Side-chain swaps in a minibinder against chemotaxis protein CheW

The binder covers a patch of CheW formed mainly by strands, with a short helical stretch and loops alongside. The patch offers aliphatic side chains and accessible backbone groups, interspersed with charged residues. This CheW comes from the Bacteroidota/Chlorobiota group, and the binder is a 63-residue minibinder. All structures and effects on binding reported here are computed, not measured.

Target sequence: MATQETSQNESKLNVEGGKFLTFFLGKEEYALEILKVQEIIGMMPITPVPNMPGYIRGVLNLRGKIIPVMELRIRFGLMPVEDTEETCIVVVQSGSYLMGVVVDKVSEVAEIDTKQIEEVPTLGGAMHNEYLSGIGKFENSVKLLLDVEKVLFDVPEAVLMDTAI

Starting binder: PDEELIERLRKMSPAELKKYFRENKPTKRKPKIDALNYIILAHKLLAAKGDSDFPLSFSDFYQ

Predicted structure:
């Protein structure tokens, strides 16, 4: 039986506590729900594809499946950086779609309690809530909770079409 | 992960899965990616059976 979202839908935040994979883009730590992660892979050859959005680095072949690869920094409007030995691809799943997202480095699996999760501030610039579902508060730090659905929201169908299988 | 192995794991009960992942936890140094993937797989298999009570974390590999 699949887990259902019940009365917790009364939260203003569209995210519950649980286990998250954390990773870094620069100095900021982000978190993805672990159930949305298929696997983490090291950098591998990525085949550029013409006429794709700038945030799509290309495609890779993961055990016979062609997976598009997104530069998460570019998707978020951050400055791109060169790959390092810590650079990884996190393969995320949303519905029937798979997408590889490039991150600076992966960090840990962290438990984030629902009471630690707060709304993203709605004031100010472009970063206020476009791709975040919330902020996980810790004693001396925060983790920026990603909403995979928002990250993939307006990605063209042509990019997503081949990942359905 | 080996597709045949994953299929066998999908057929196990939560108790059997917890035993499998506890007994097959790497005892040697593992690259960070491999340790995280191990934890992710275990959690997802248990969650598919309605069980989110799995105590392994990344720190359990490198204490």
């Amino acid at each position: 039986m699949a887990t259902q979202e019940t009365s917790q839908n009364e939260s203003k935040l569209n995210v519950e506590g649980g286990k998250f994979l954390t990773f870094f883009l620069g100095k900021e730590e982000y978190a993805l729900e672990i159930l949305k992660v298929q696997e983490i892979i090291g950098m591998m050859p990525i085949t550029p594809v013409p006429n794709m959005p700038g945030y799509i680095r290309g495609v890779l072949n993961l055990r016979g499946k062609i997976i598009p690869v997104m530069e998460l920094r570019i998707r978020f409007g951050l400055m791109p950086v060169e790959d390092t030995e810590e650079t990884c691809i996190v393969v995320v799943q949303s519905g029937s779609y798979l997408m590889g997202v490039v991150v600076d480095k992966v960090s840990e699996v962290a438990e984030i309690d629902t009471k630690q999760i707060e709304e993203v501030p709605t004031l100010g610039g472009a970063m206020h809530n476009e791709y975040l579902s919330g902020i996980g508060k810790f004693e001396n730090s925060v983790k920026l909770l990603l909403d995979v659905e928002k990250v993939l929201f307006d990605v063209p169908e042509a990019v997503l079409m081949d990942t359905a299988i | 992960p080996d597709e045949e192995l994953i299929e066998r794991l999908r057929k196990m009960s939560p108790a059997e899965l917890k035993k499998y992942f506890r007994e097959n936890k790497p005892t040697k140094r593992k690259p960070k990616i491999d340790a995280l993937n191990y934890i992710i797989l275990a959690h997802k298999l248990l969650a598919a059976k309605g069980d989110s009570d799995f105590p392994l974390s990344f720190s359990d590999f490198y204490q």

The starting binder meets CheW through its third helix. Binder Ile33, Leu36, Ile39 and Ile40 cover a hydrophobic surface made of target Leu21, Ile34, Ile40, Val106 and Val109, with binder His43 and Ala47 extending the interface. Binder Lys32, Asn37 and Lys44 form hydrogen bonds to the target backbone. Each variant is made from, and compared with, the parent, meaning the best design so far.

(1) The swap L36P makes predicted affinity fall sharply. In the parent, binder Leu36 lies against target Leu21, Ile40, Val106 and Glu108, whereas the variant cannot be placed reliably on CheW. Proline offers less hydrophobic surface and lacks the amide hydrogen that a helix needs, so it probably disturbs both the packing and the helix itself.

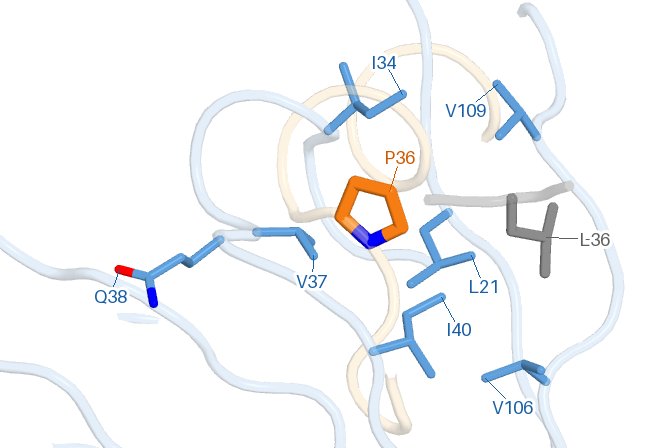
L36P laid onto the parent's pose near target Leu21, Ile40 and Val106, with the old side chain in gray, the new one in orange and target residues in blue. Each close-up shows one of several predicted models, with close polar atoms joined by dashes; the text follows the consensus of the predictions, so the two can differ.

(2) N37W is predicted to destabilize the complex. Binder Asn37 rests on target Glu39 and Ile40 and forms a hydrogen bond to the backbone of the latter. The variant has no dependable binding geometry, but a likely explanation is that a bulky indole cannot reproduce the close polar fit of a small amide.

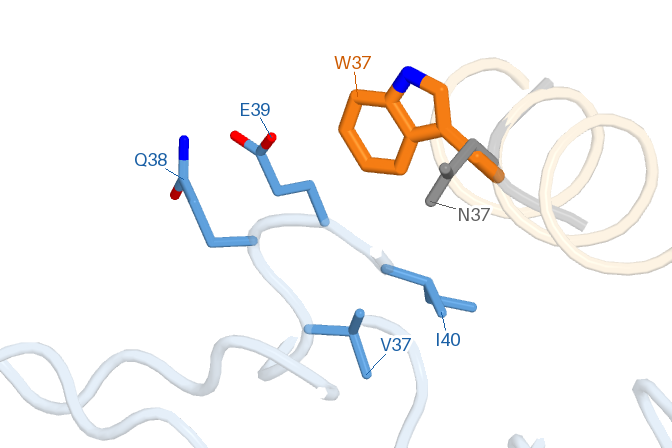
N37W beside target Val37, Gln38, Glu39 and Ile40.

(3) With K32L/I33V/H43Y, predicted affinity falls. In the parent, binder Lys32 bonds to the backbone of target Val106, binder Ile33 touches target Ile40, and binder His43 meets target Lys19 and Ile34. A leucine side chain cannot make that hydrogen bond, valine shortens the hydrophobic reach, and tyrosine needs more room. The variant's placement is uncertain, and the loss cannot be assigned to one swap.

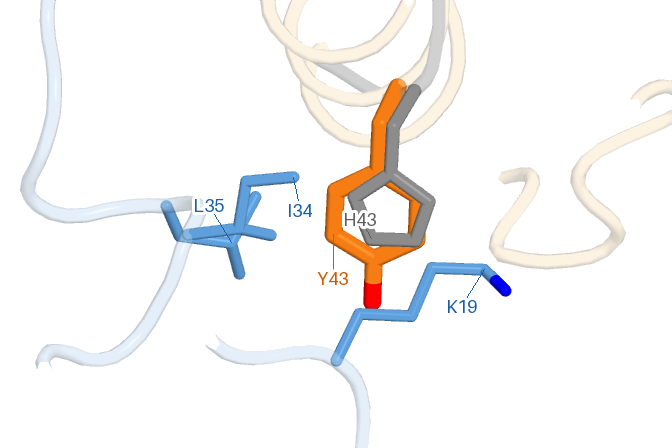
H43Y with target Lys19, Ile34 and Leu35.

(4) Predicted affinity falls for H43W/K44Y/L56W. Binder Lys44 lies along target Leu35 and bonds to the backbone of target Val37, while binder Leu56, in a loop, has no persistent target contact. Large aromatic rings at binder positions 43 and 44 may crowd this end of the interface and forfeit the lysine's bond, although no reliable model of the complex is available to show it.

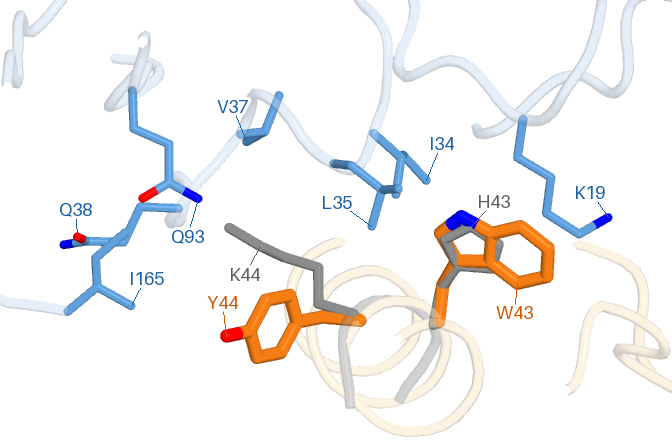
H43W and K44Y near target Lys19, Ile34, Leu35 and Val37.

(5) The combination I33H/I40V/K44M is predicted to destabilize the complex severely. Binder Ile40 normally sits among target Leu21, Ile34 and Ile40, and valine would fill less of that space. Histidine brings polarity to the hydrophobic contact at binder position 33, and methionine lacks the amino group of Lys44. Any of these could contribute, and the variant settles into no clear binding mode.

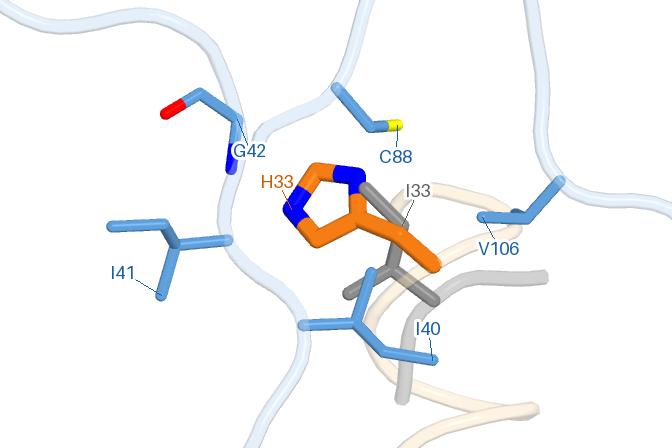
I33H near target Ile40, Ile41, Gly42, Cys88 and Val106.

(6) For K32L/N37L/K44V, predicted affinity falls. The original side chains bond to the backbone of target Val106, Ile40 and Val37, respectively, and none of the replacements can do so. The variant's orientation on CheW is unresolved, but the result suggests that added hydrophobicity does not make up for this set of polar anchors.

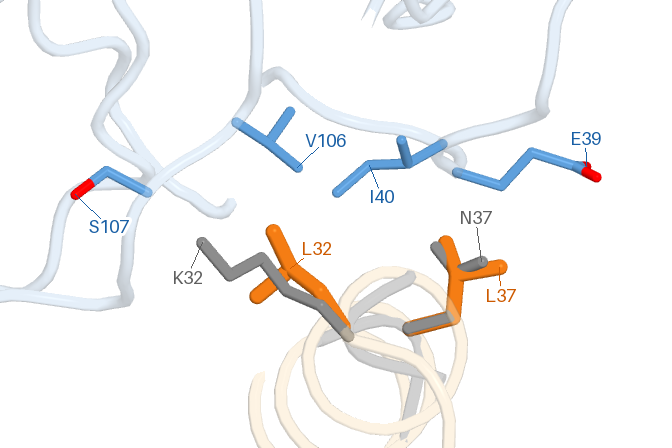
K32L and N37L laid onto the parent's pose, with target Glu39, Ile40, Val106 and Ser107.

(7) I33A/H43Y/K44A brings a large fall in predicted affinity. The alanines remove most of the side chains that reach target Ile40, Leu35 and Val37, which plausibly loosens the helix toward both ends. The new contacts cannot be read with confidence, and the part played by binder Tyr43 is not isolated. The starting design remains the parent.

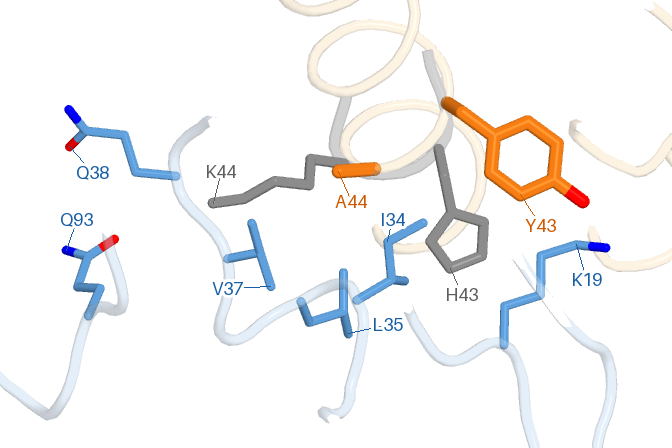
H43Y and K44A laid onto the parent's pose, with target Lys19, Ile34, Leu35 and Val37.

(8) T27S/K28P/P31S is predicted to stabilize the complex. These positions lie in the loop before the third helix and make no lasting target contact before or after the swaps. Nearby, binder Lys32 gains a hydrogen bond to the backbone of target Ser107 and gives up its packing against target Val106. Binder Leu56 reaches target Lys19, while binder Ile40 loses contact with target Ile40. Moving the proline may alter how the loop presents the helix, though no single swap can be credited. This variant becomes the parent.

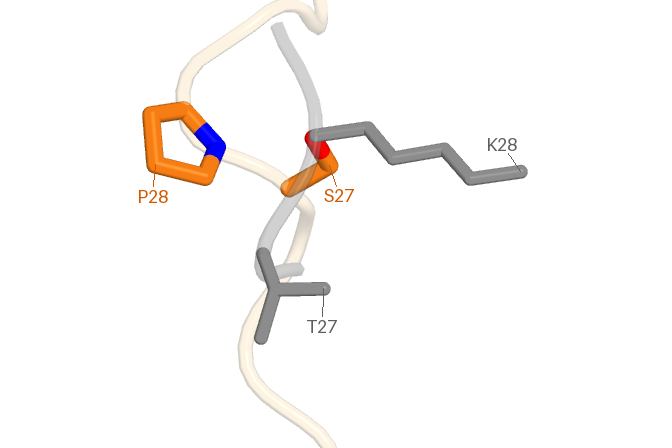
T27S and K28P with the earlier binder laid onto the new pose and no target residue close enough to draw.

(9) With F58L, predicted affinity rises. Binder Phe58, in the C-terminal loop, has no consistent contact with CheW, but leucine there rests against target Glu108. Relative to the parent, binder Ile40 also gains contact with target Ile40, and binder Ala47 with target Leu35, while binder Leu56 leaves target Lys19. The smaller aliphatic side chain may let both loop and helix seat more closely. The swap is carried forward.

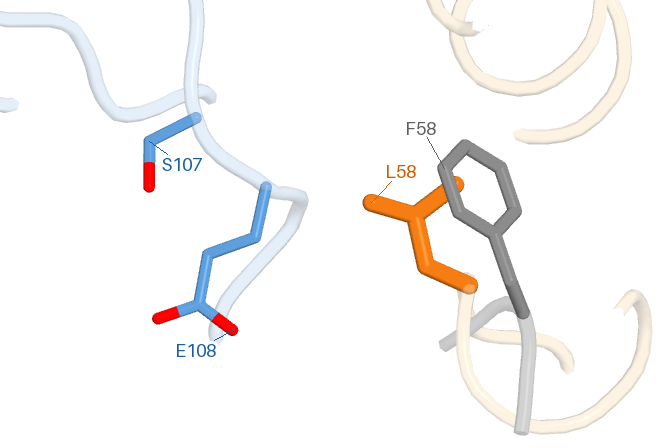
F58L beside target Ser107 and Glu108.

(10) K44V on its own is predicted to destabilize the complex. Valine keeps the contact with target Leu35 but loses the hydrogen bond to the backbone of target Val37. This points to the lysine's polar tip as useful, although valine's lower helix propensity may add to the cost. Binder Lys44 is retained.

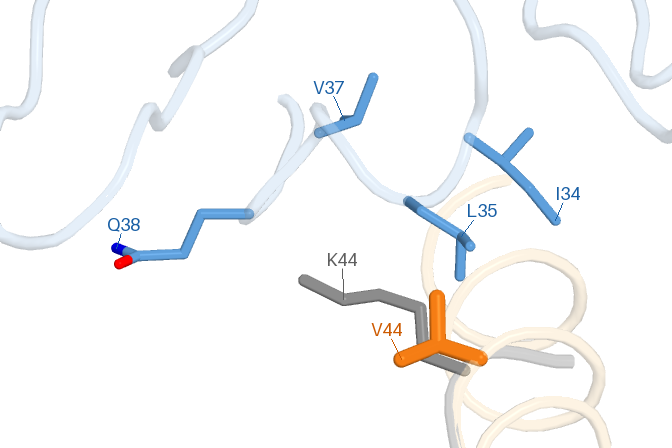
K44V with target Ile34, Leu35, Val37 and Gln38.

(11) Predicted affinity rises with A35L. Binder position 35 belongs to the third helix, yet neither alanine nor leucine there holds a contact with CheW, so the contacts do not explain the gain. Better packing within the binder is one possibility. The variant takes over as the parent.

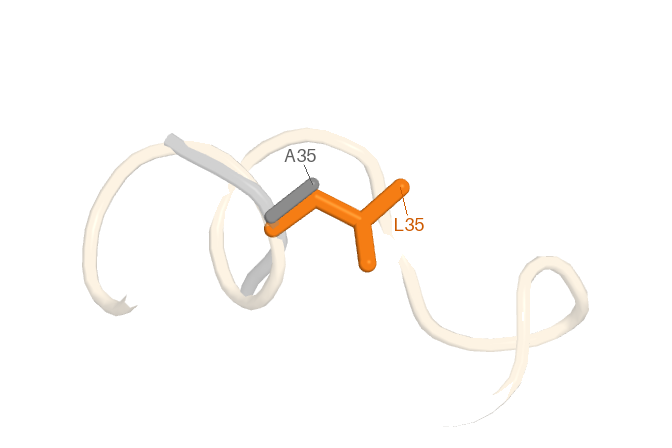
A35L, with no target residue near enough to be shown.

(12) K30R leaves predicted affinity essentially unchanged. Neither side chain engages the target persistently from this binder loop, and the positive charge is conserved, which is consistent with a neutral result. The parent keeps Lys30.

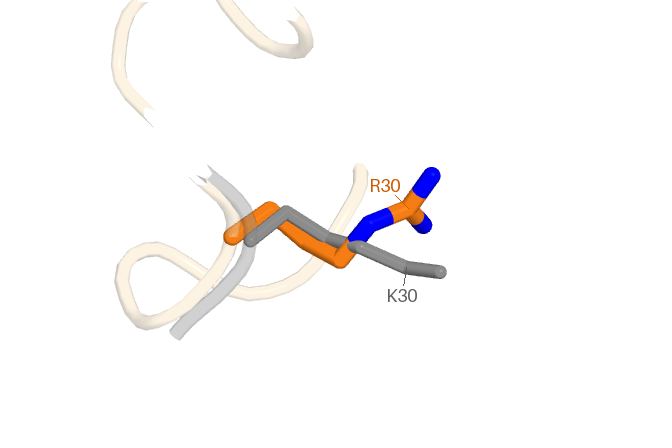
K30R, with no target residue within drawing range.

(13) The swap P55S has no appreciable effect on the predicted stability of the complex. Binder Pro55, in a loop, has no regular target contact, and serine only grazes target Lys19. The variant loses a backbone hydrogen bond between binder Ser52 and target Lys19, as well as the packing of binder Lys32 against target Ser107. Those contacts seem either minor or compensated, and the parent stays as it is.

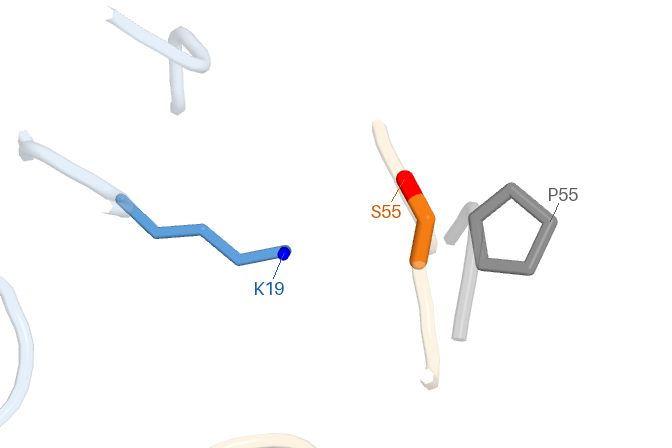
P55S next to target Lys19.

(14) L58F, which restores the original residue in a parent that now carries Leu35, makes predicted affinity fall. Phenylalanine loses the contact with target Glu108, and binder Ile40 parts from target Ile40. Binder Lys32 gives up its bond and packing with target Ser107 and leans on target Val106, while binder Leu56 returns to target Lys19. Much of this mirrors variant 9, supporting the inference that position 58 influences how the wider interface seats. Leu58 stays.

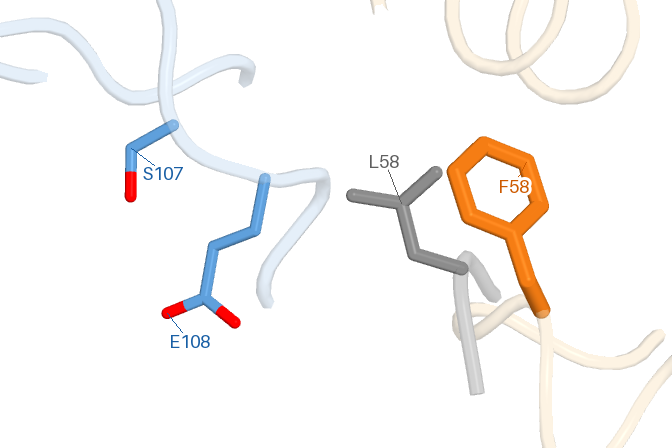
L58F beside target Ser107 and Glu108.

(15) K32I is predicted to destabilize the complex greatly. In the parent, binder Lys32 forms hydrogen bonds to the backbone of target Val106 and Ser107; with isoleucine, no trustworthy arrangement of the complex emerges. A branched hydrocarbon has neither the reach nor the donor group of lysine. This single swap suggests that Lys32 is a major anchor, in keeping with the leucine-bearing variants 3 and 6, and the lysine is kept.

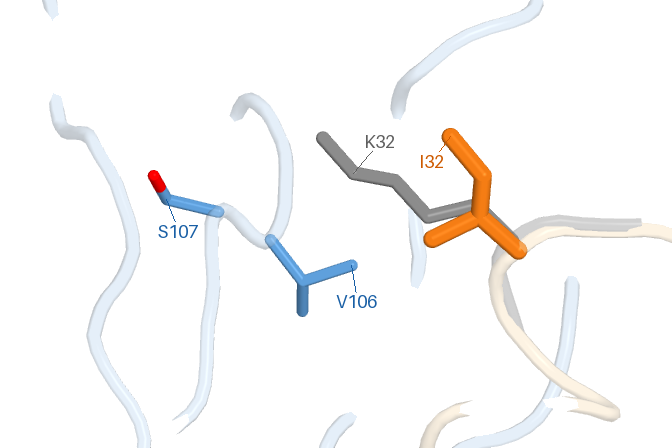
K32I laid onto the parent's pose, with target Val106 and Ser107.

(16) With I6V, predicted affinity holds about level. Binder position 6 lies in the first helix and has no sustained target contact with either residue. The fold apparently tolerates the slightly smaller side chain, and the swap is not adopted.

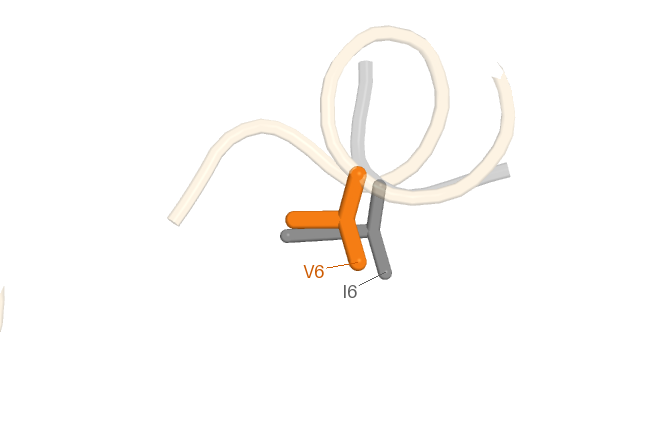
I6V, with no target residue close enough to appear.

(17) Predicted affinity falls with I39L. Leucine still touches target Val109, as binder Ile39 does, but binder Leu58 loses its contact with target Glu108. Because the isomers match in size, their different branching probably matters, perhaps by shifting the binder's C-terminal loop. The parent retains Ile39.

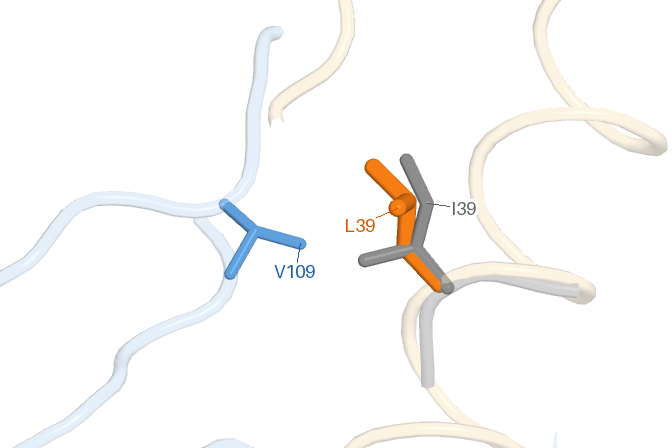
I39L next to target Val109.

(18) L36F is predicted to destabilize the complex. Binder Leu36 contacts target Ile40, Val106 and Glu108, and phenylalanine keeps these while adding target Leu21, Ser107 and Val109. Binder Ile33 also reaches target Ile41, whereas binder Lys32 no longer packs against target Ser107. That same loss is tolerated in variant 13, so the contacts alone do not account for the result. The ring may touch more of CheW while fitting less comfortably, and the swap is dropped.

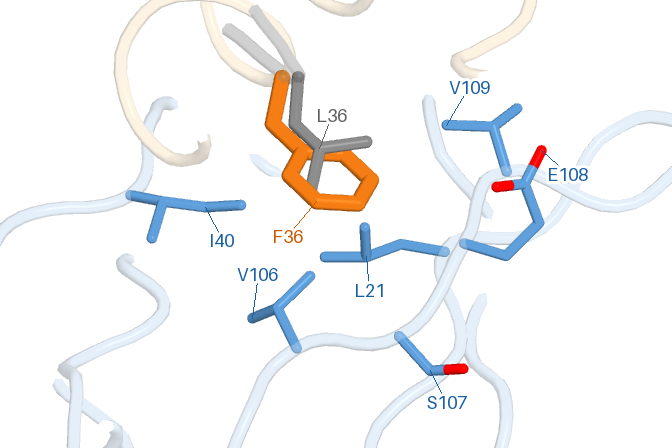
L36F among target Leu21, Ile40, Val106, Ser107, Glu108 and Val109.

The best design overall is variant 11, which carries T27S/K28P/P31S/A35L/F58L. Its predicted affinity is far above that of the starting binder, and its interface is modelled with confidence.

Final binder: PDEELIERLRKMSPAELKKYFRENKPSPRKSKIDLLNYIILAHKLLAAKGDSDFPLSLSDFYQ

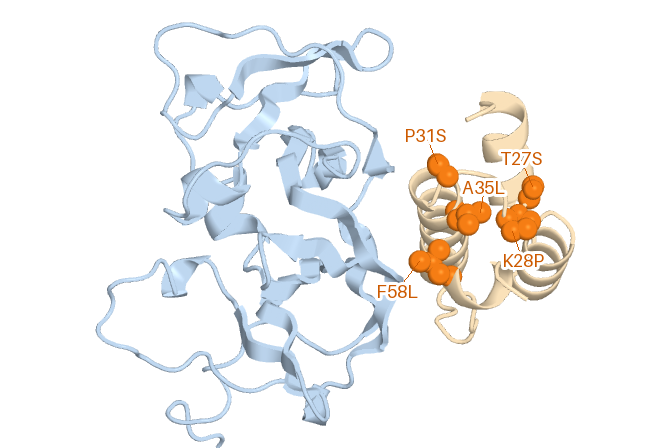
The whole final complex, with CheW in pale blue, the binder in pale orange and the side chains that differ from the start as orange spheres.

Against this surface of CheW, the predictions favor a helix that combines aliphatic packing with polar side chains able to reach the target backbone. Binder Lys32 bonds to target Val106 and Ser107, binder Asn37 to target Ile40, and binder Lys44 to target Val37. A single swap at each of these positions lowers predicted affinity, most sharply at Lys32. Among the hydrophobic positions, shape appears to count: leucine is preferred to phenylalanine at binder position 36, and isoleucine to leucine at 39. Binder Ile33, Ile40 and His43 also line the interface but are changed only in combinations, and Ala47 is untested, so their individual requirements remain open.

The predicted gains come from around this contact face: the binder's Ser27/Pro28/Ser31 loop taken as a set, Leu35 in the helix, and Leu58 against target Glu108. The predictions disfavor proline within the binding helix, large aromatic rings at binder positions 36, 37 and 58, and hydrophobic replacements for the side chains that bond to the CheW backbone.